Client: The target is small ribosomal subunit protein uS15: MSVTAERKAQIIKEFATVEGDTGSPEVQVAILTERINNLTEHFKDHKKDNHSRRGLLALVSSRRSLLDYLKKKDEARYTKLIGALGIRR
The starting antibody Fv is: VH: QVQLVQSGAEVKKPGASVKVSCKASGYTFSLYGIHWVRQAPGQGLEWMGWISPNSGDTNYAQKVQGRVTMTADTSTSTAYMDLRSLRSDDTAVYYCARHDYKKGIDVWGQGTTVTVSS VL: DIVMTQTPLSLSVTPGQPASISCKSSQSVQYSPGFNVLYWYLQKPGQPPQLLIYEASNRFSGVPDRFSGSGSGTDFTLKISRVEAEDVGIYYCMQFLNLLATFGQGTKVEIK

Consultant: All structures and binding outcomes here are computed predictions, not measurements.

Client: What happens to binding with H:H99L, numbering sequentially along each chain, with H: for heavy and L: for light?

Consultant: It probably deteriorates sharply. H:His99 in CDR-H3 rests against target Ala84, and with leucine the model finds no reliable pose. A flat ring may fit there better than a branched side chain.

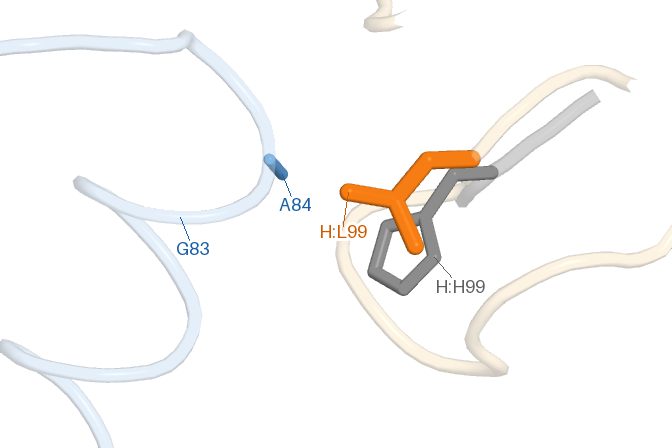
H:H99L beside target Gly83 and Ala84, with the old side chain gray, the new one orange and target residues blue. In every panel, a dashed line is a polar contact in that particular model; the text goes by what most predictions agree on, which may be fewer bonds.

Client: What is the expected affinity change for H:W50P + H:S52N + L:F35G?

Consultant: A large predicted decrease. H:Trp50 grazes target Gly83 and Gly86, H:Ser52 hydrogen-bonds to the target's Leu85 backbone, and L:Phe35 lies against target Ala76 and Lys80. The variant loses two aromatic side chains and cannot be placed confidently, but no single change can be blamed.

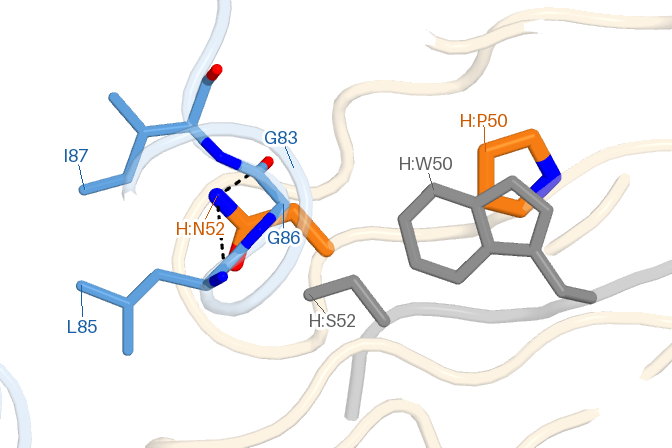
H:S52N and H:W50P near target Gly83, Leu85, Gly86 and Ile87.

Client: Does H:S30R + H:S52I + L:F35Q raise binding?

Consultant: No, predicted binding falls steeply. H:Ser30 and H:Ser52 hydrogen-bond to target Glu34 and the Leu85 backbone. Both become bulkier while L:Phe35 loses its ring, and the pose is too uncertain to show which matters.

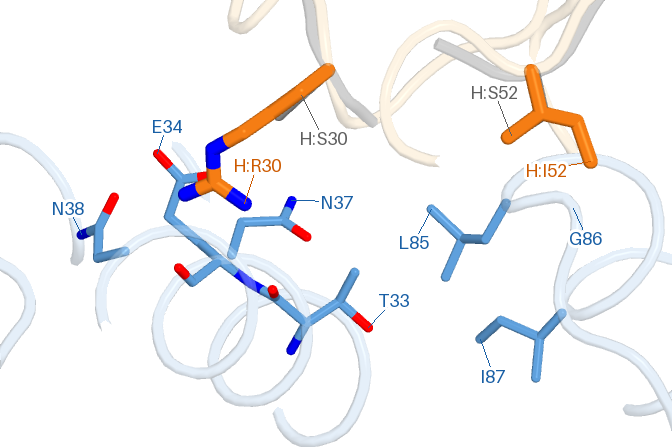
H:S30R and H:S52I overlaid on the parent's pose near target Glu34, Asn37 and Leu85.

Client: How does binding respond to H:T28I?

Consultant: It probably weakens. H:Thr28 in CDR-H1 hydrogen-bonds to target Glu14 through both backbone and side chain. Isoleucine has no hydroxyl to offer the carboxylate, which may be why no dependable pose emerges.

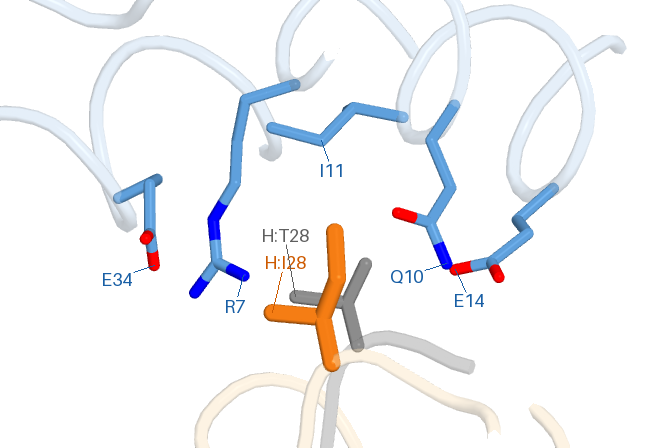
H:T28I near target Gln10, Ile11 and Glu14.

Client: What should affinity do with H:Y27H + H:T28Y + H:K102Y?

Consultant: It is expected to drop greatly. H:Tyr27 only brushes target Glu14, as H:Lys102 does target Ala16 and Thr17. Replacing H:Thr28, the hydrogen-bonding partner of Glu14, may contribute, though the variant's contacts are unresolved.

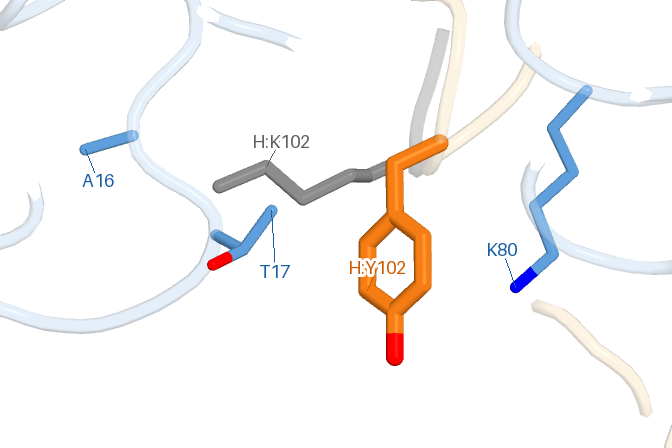
H:K102Y overlaid on the parent's pose near target Ala16, Thr17 and Lys80.

Client: Say whether H:S52Q raises binding.

Consultant: It doesn't; predicted binding falls. H:Ser52 in CDR-H2 bonds to the backbone of target Leu85, at the end of a helix. Glutamine is also polar but may be too long for that spot, and the model settles on no clear pose.

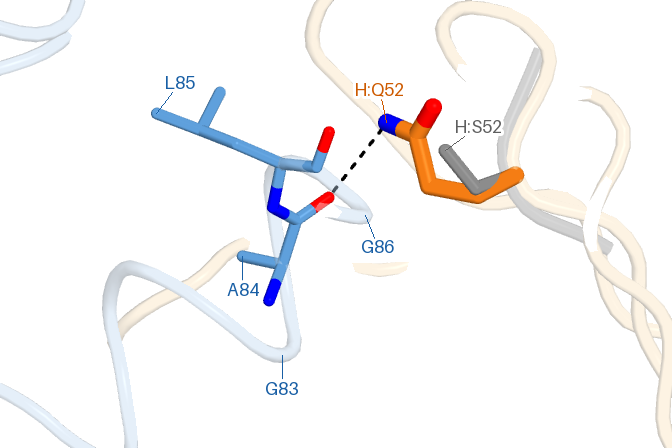
H:S52Q beside target Gly83 through Gly86.

Client: What happens when the binder carries H:Y32F?

Consultant: Binding probably improves, making this the parent sequence. H:Phe32 in CDR-H1 gives up the tyrosine's hydrogen bond to target Glu14 but still packs against Glu14 and Phe15. Nearby, the H:Gly26 backbone gains a bond to target Gln10. The ring appears to be the useful part of this side chain.

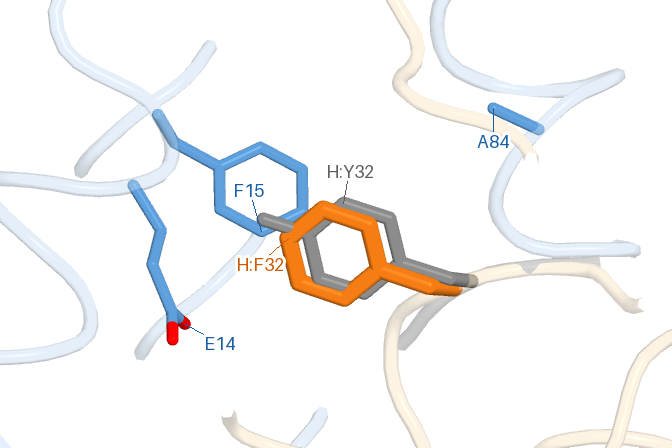
H:Y32F with target Glu14, Phe15 and Ala84.

Client: What affinity change is expected from H:Y27R + H:T28N + L:F35Q?

Consultant: A large predicted decrease. In the parent, H:Tyr27 skims target Gln10 and Glu14, H:Thr28 bonds to Glu14 and touches Ile11, and L:Phe35 covers target Ala76 and Lys80. Both binder chains are altered at once, and with no trustworthy pose their effects stay entangled.

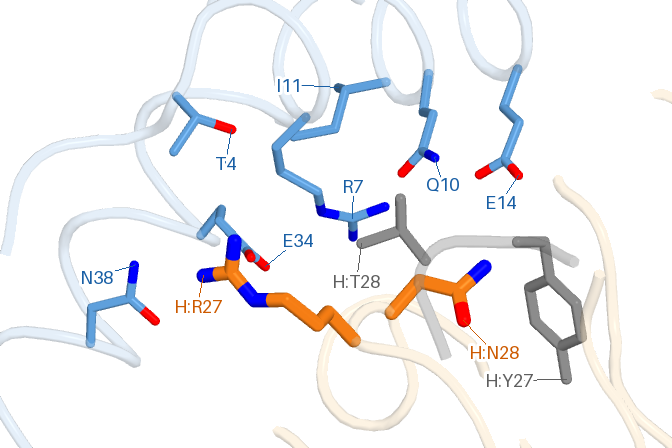
H:T28N and H:Y27R near target Gln10, Ile11 and Glu14.

Client: Does H:Y101N strengthen binding?

Consultant: No, it is predicted to weaken it. H:Tyr101 in CDR-H3 spans target Phe15, Glu26 and Leu81 and bonds to the Phe15 backbone. Asparagine touches Phe15, Leu81 and Ala84 and bonds to the Leu81 backbone instead, but misses Glu26. The longer reach of the ring seems valuable.

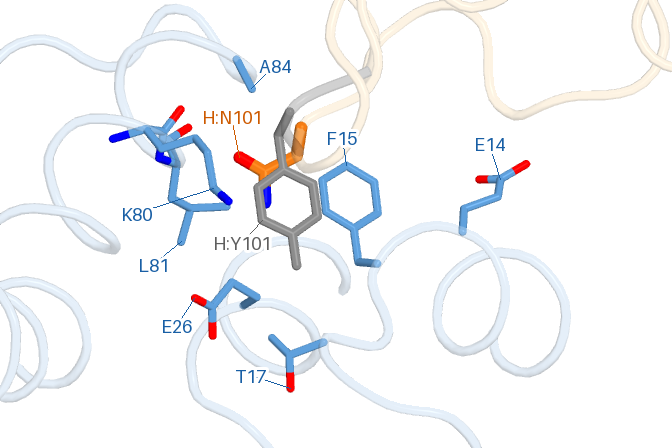
H:Y101N among target Phe15, Glu26, Leu81 and Ala84.

Client: What becomes of binding with H:F32L + H:Y101R + L:Y31L?

Consultant: It probably deteriorates badly. H:Arg101 keeps the tyrosine's partners and adds target Lys80, Ala84 and a bond to the Ala16 backbone. However, H:Leu32 loses target Glu14, while L:Leu31 only leans on target Thr79, losing the hydrogen bond there and the packing on Glu75 and Ala76. The new contacts apparently cannot offset replacing three aromatic rings.

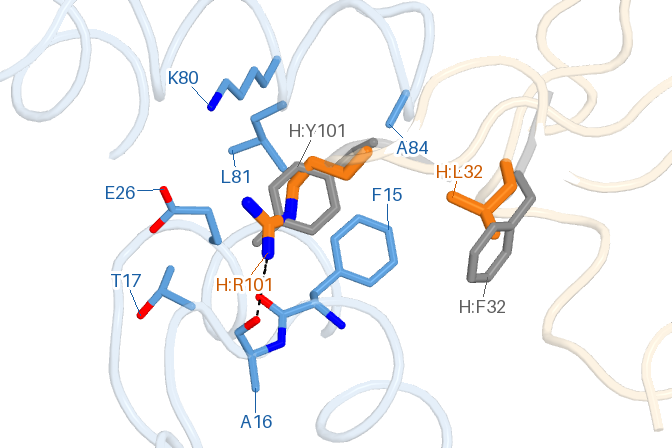
H:Y101R and H:F32L near target Phe15, Ala16, Glu26 and Leu81.

Client: What is the expected effect of H:Y27T on affinity?

Consultant: A large predicted decrease. H:Thr27 forms a hydrogen bond to target Glu14, which the tyrosine hardly reached, and H:Gly33 gains a backbone bond to target Ala84, while L:Leu99 loses target Gly83. These contacts do not explain the drop. The tyrosine may help shape CDR-H1.

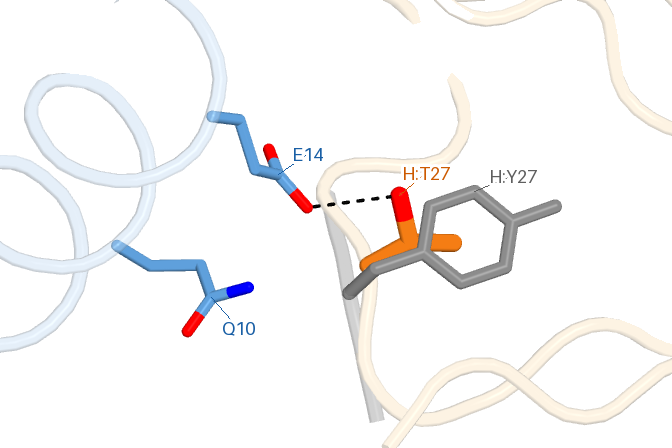
H:Y27T beside target Gln10 and Glu14.

Client: Say whether H:L31I raises binding.

Consultant: It doesn't; modelled binding is far lower. H:Leu31 nestles among target Ile11, Phe15, Ala30, Thr33 and Leu85, a largely nonpolar pocket between helices. Isoleucine is similarly hydrophobic but branches nearer the backbone and yields no convincing pose, suggesting that shape matters here.

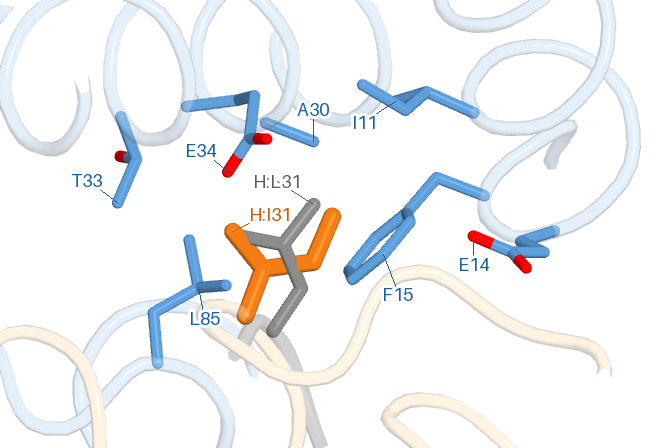
H:L31I among target Ile11, Phe15, Ala30, Thr33 and Leu85.

Client: What happens to binding with H:W50T?

Consultant: It probably declines. In this parent, H:Trp50 of CDR-H2 lies over target Gly83 and Ala84. Threonine makes no lasting contact, and L:Leu99 also loses Gly83. Such small target residues may need a broad side chain to cover them.

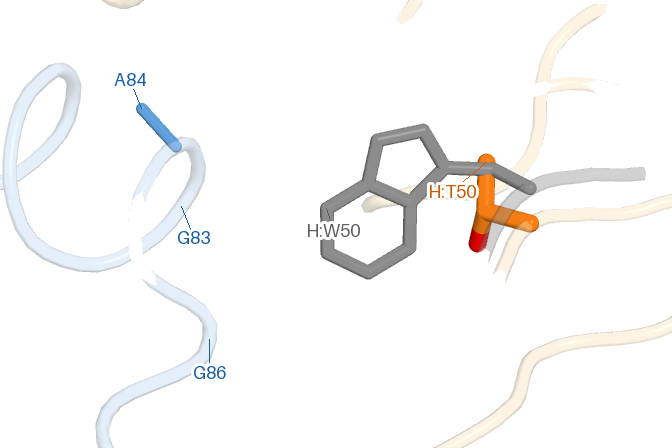
H:W50T near target Gly83, Ala84 and Gly86.

Client: How is affinity expected to shift with H:D57Q?

Consultant: It is predicted to increase, so this change joins H:Y32F in the parent sequence. H:Asp57 in CDR-H2 forms a salt bridge with target Arg88, whereas glutamine merely grazes target Gly86. The contacts leave the gain unexplained, although exposed salt bridges often contribute little because water competes for both charges.

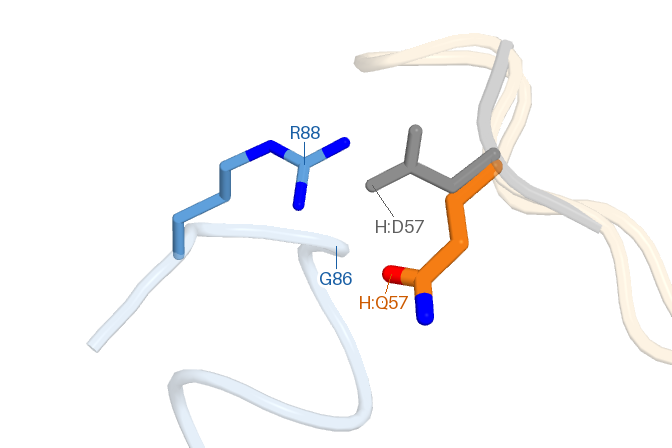
H:D57Q beside target Gly86 and Arg88.

Client: Does H:G33A raise binding?

Consultant: No, it lowers predicted binding greatly. H:Gly33 scarcely meets target Ala84, while alanine makes a backbone-to-backbone hydrogen bond with it, and H:Trp50 gains target Gly86 and Arg88. But hydrogen bonds disappear from H:Asn54 to target Asn37, and from H:Ser55 and H:Tyr101 to the target's Gly86 and Phe15 backbones. The added methyl may shift how the loops sit.

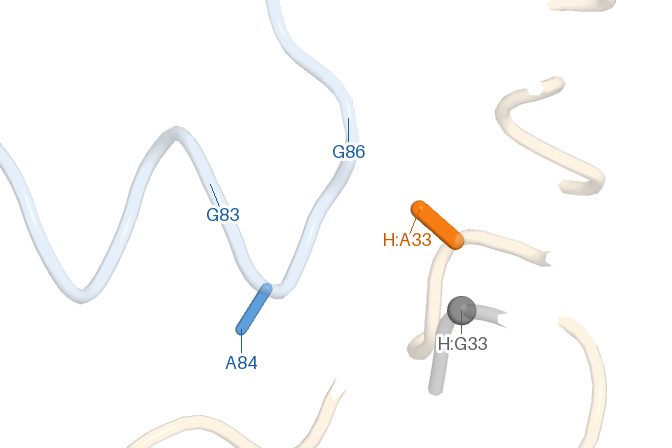
H:G33A near target Gly83, Ala84 and Gly86.

Client: How does binding fare with H:F32H?

Consultant: It probably worsens. H:His32 keeps the packing against target Glu14 and Phe15 and adds a hydrogen bond to Glu14, while H:Tyr101 switches its bond from target Phe15 to Glu26. Histidine and tyrosine both bond to Glu14 and both trail phenylalanine, so this position seems to prefer a nonpolar ring.

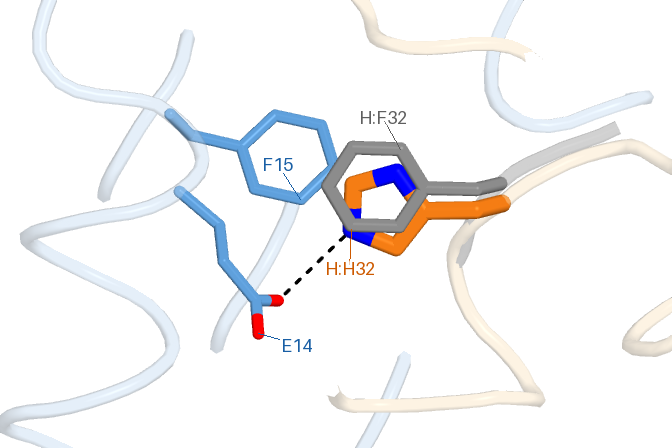
H:F32H beside target Glu14 and Phe15.

Client: What is the expected affinity change for H:G33A + H:N54G + L:Y31V?

Consultant: A predicted increase, and all three enter the parent sequence. H:Ala33 again bonds to the target's Ala84 backbone, and H:Gly54 gives up the asparagine's bonds to target Asn37 and Leu85. In CDR-L1, L:Val31 touches target Glu75, whereas the tyrosine bonded to Thr79. H:Leu31 gains target Glu34, and H:Trp50 gains target Gly86 and Arg88.

The H:Ser55 and H:Tyr101 bonds are lost, just as in the round with H:G33A alone, so the contacts do not fully explain the reversal. A flexible H:Gly54 might accommodate the alanine, but its effect cannot be separated from that of L:Val31.

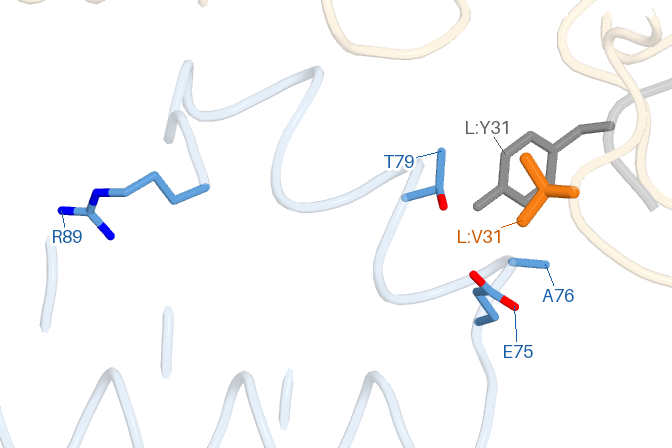
L:Y31V near target Glu75, Ala76 and Thr79.

Client: Which design ranks highest overall?

Consultant: The one carrying H:Y32F + H:G33A + H:N54G + H:D57Q + L:Y31V, with a confidently modelled interface and far better predicted binding than the start. Its sequence is: VH: QVQLVQSGAEVKKPGASVKVSCKASGYTFSLFAIHWVRQAPGQGLEWMGWISPGSGQTNYAQKVQGRVTMTADTSTSTAYMDLRSLRSDDTAVYYCARHDYKKGIDVWGQGTTVTVSS VL: DIVMTQTPLSLSVTPGQPASISCKSSQSVQVSPGFNVLYWYLQKPGQPPQLLIYEASNRFSGVPDRFSGSGSGTDFTLKISRVEAEDVGIYYCMQFLNLLATFGQGTKVEIK

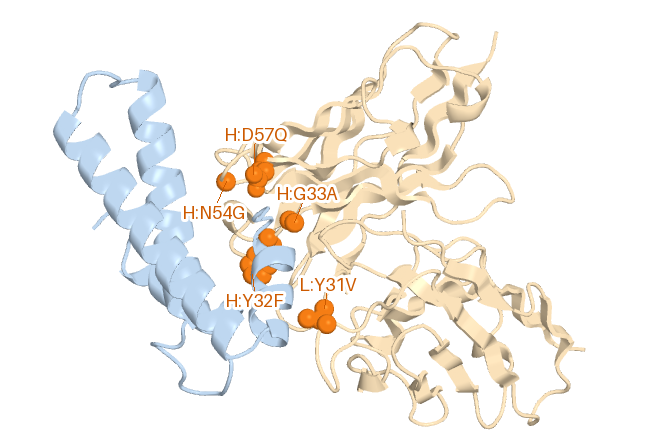
The whole final complex, with the target pale blue, the binder pale orange and side chains that differ from the start as orange spheres.

Client: What does this target want from a binder?

Consultant: The predictions favor a close fit between CDR-H1 and the target's helices: H:Leu31 in the nonpolar pocket, H:Phe32 against target Phe15, and the small hydroxyl side chains of H:Thr28 and H:Ser30 bonding to target Glu14 and Glu34.

Around target Gly83 to Arg88, they favor rings at H:Trp50 and H:His99, a small polar H:Ser52 and a neutral H:Gln57, which bonds to the Arg88 backbone in the final model. H:Tyr101 bridges target Phe15, Glu26 and Leu81, while target Lys80 meets the ring of L:Phe35 and the negative charge of L:Glu55.

They disfavor isoleucine in place of H:Leu31 or H:Thr28, enlarging H:Ser52, a polar ring in place of H:Phe32, and removing the rings of H:Tyr27, H:Trp50, H:His99 or H:Tyr101. H:Ala33 is favored only in company with H:Gly54 and L:Val31. An added hydrogen bond does not by itself signal better predicted binding.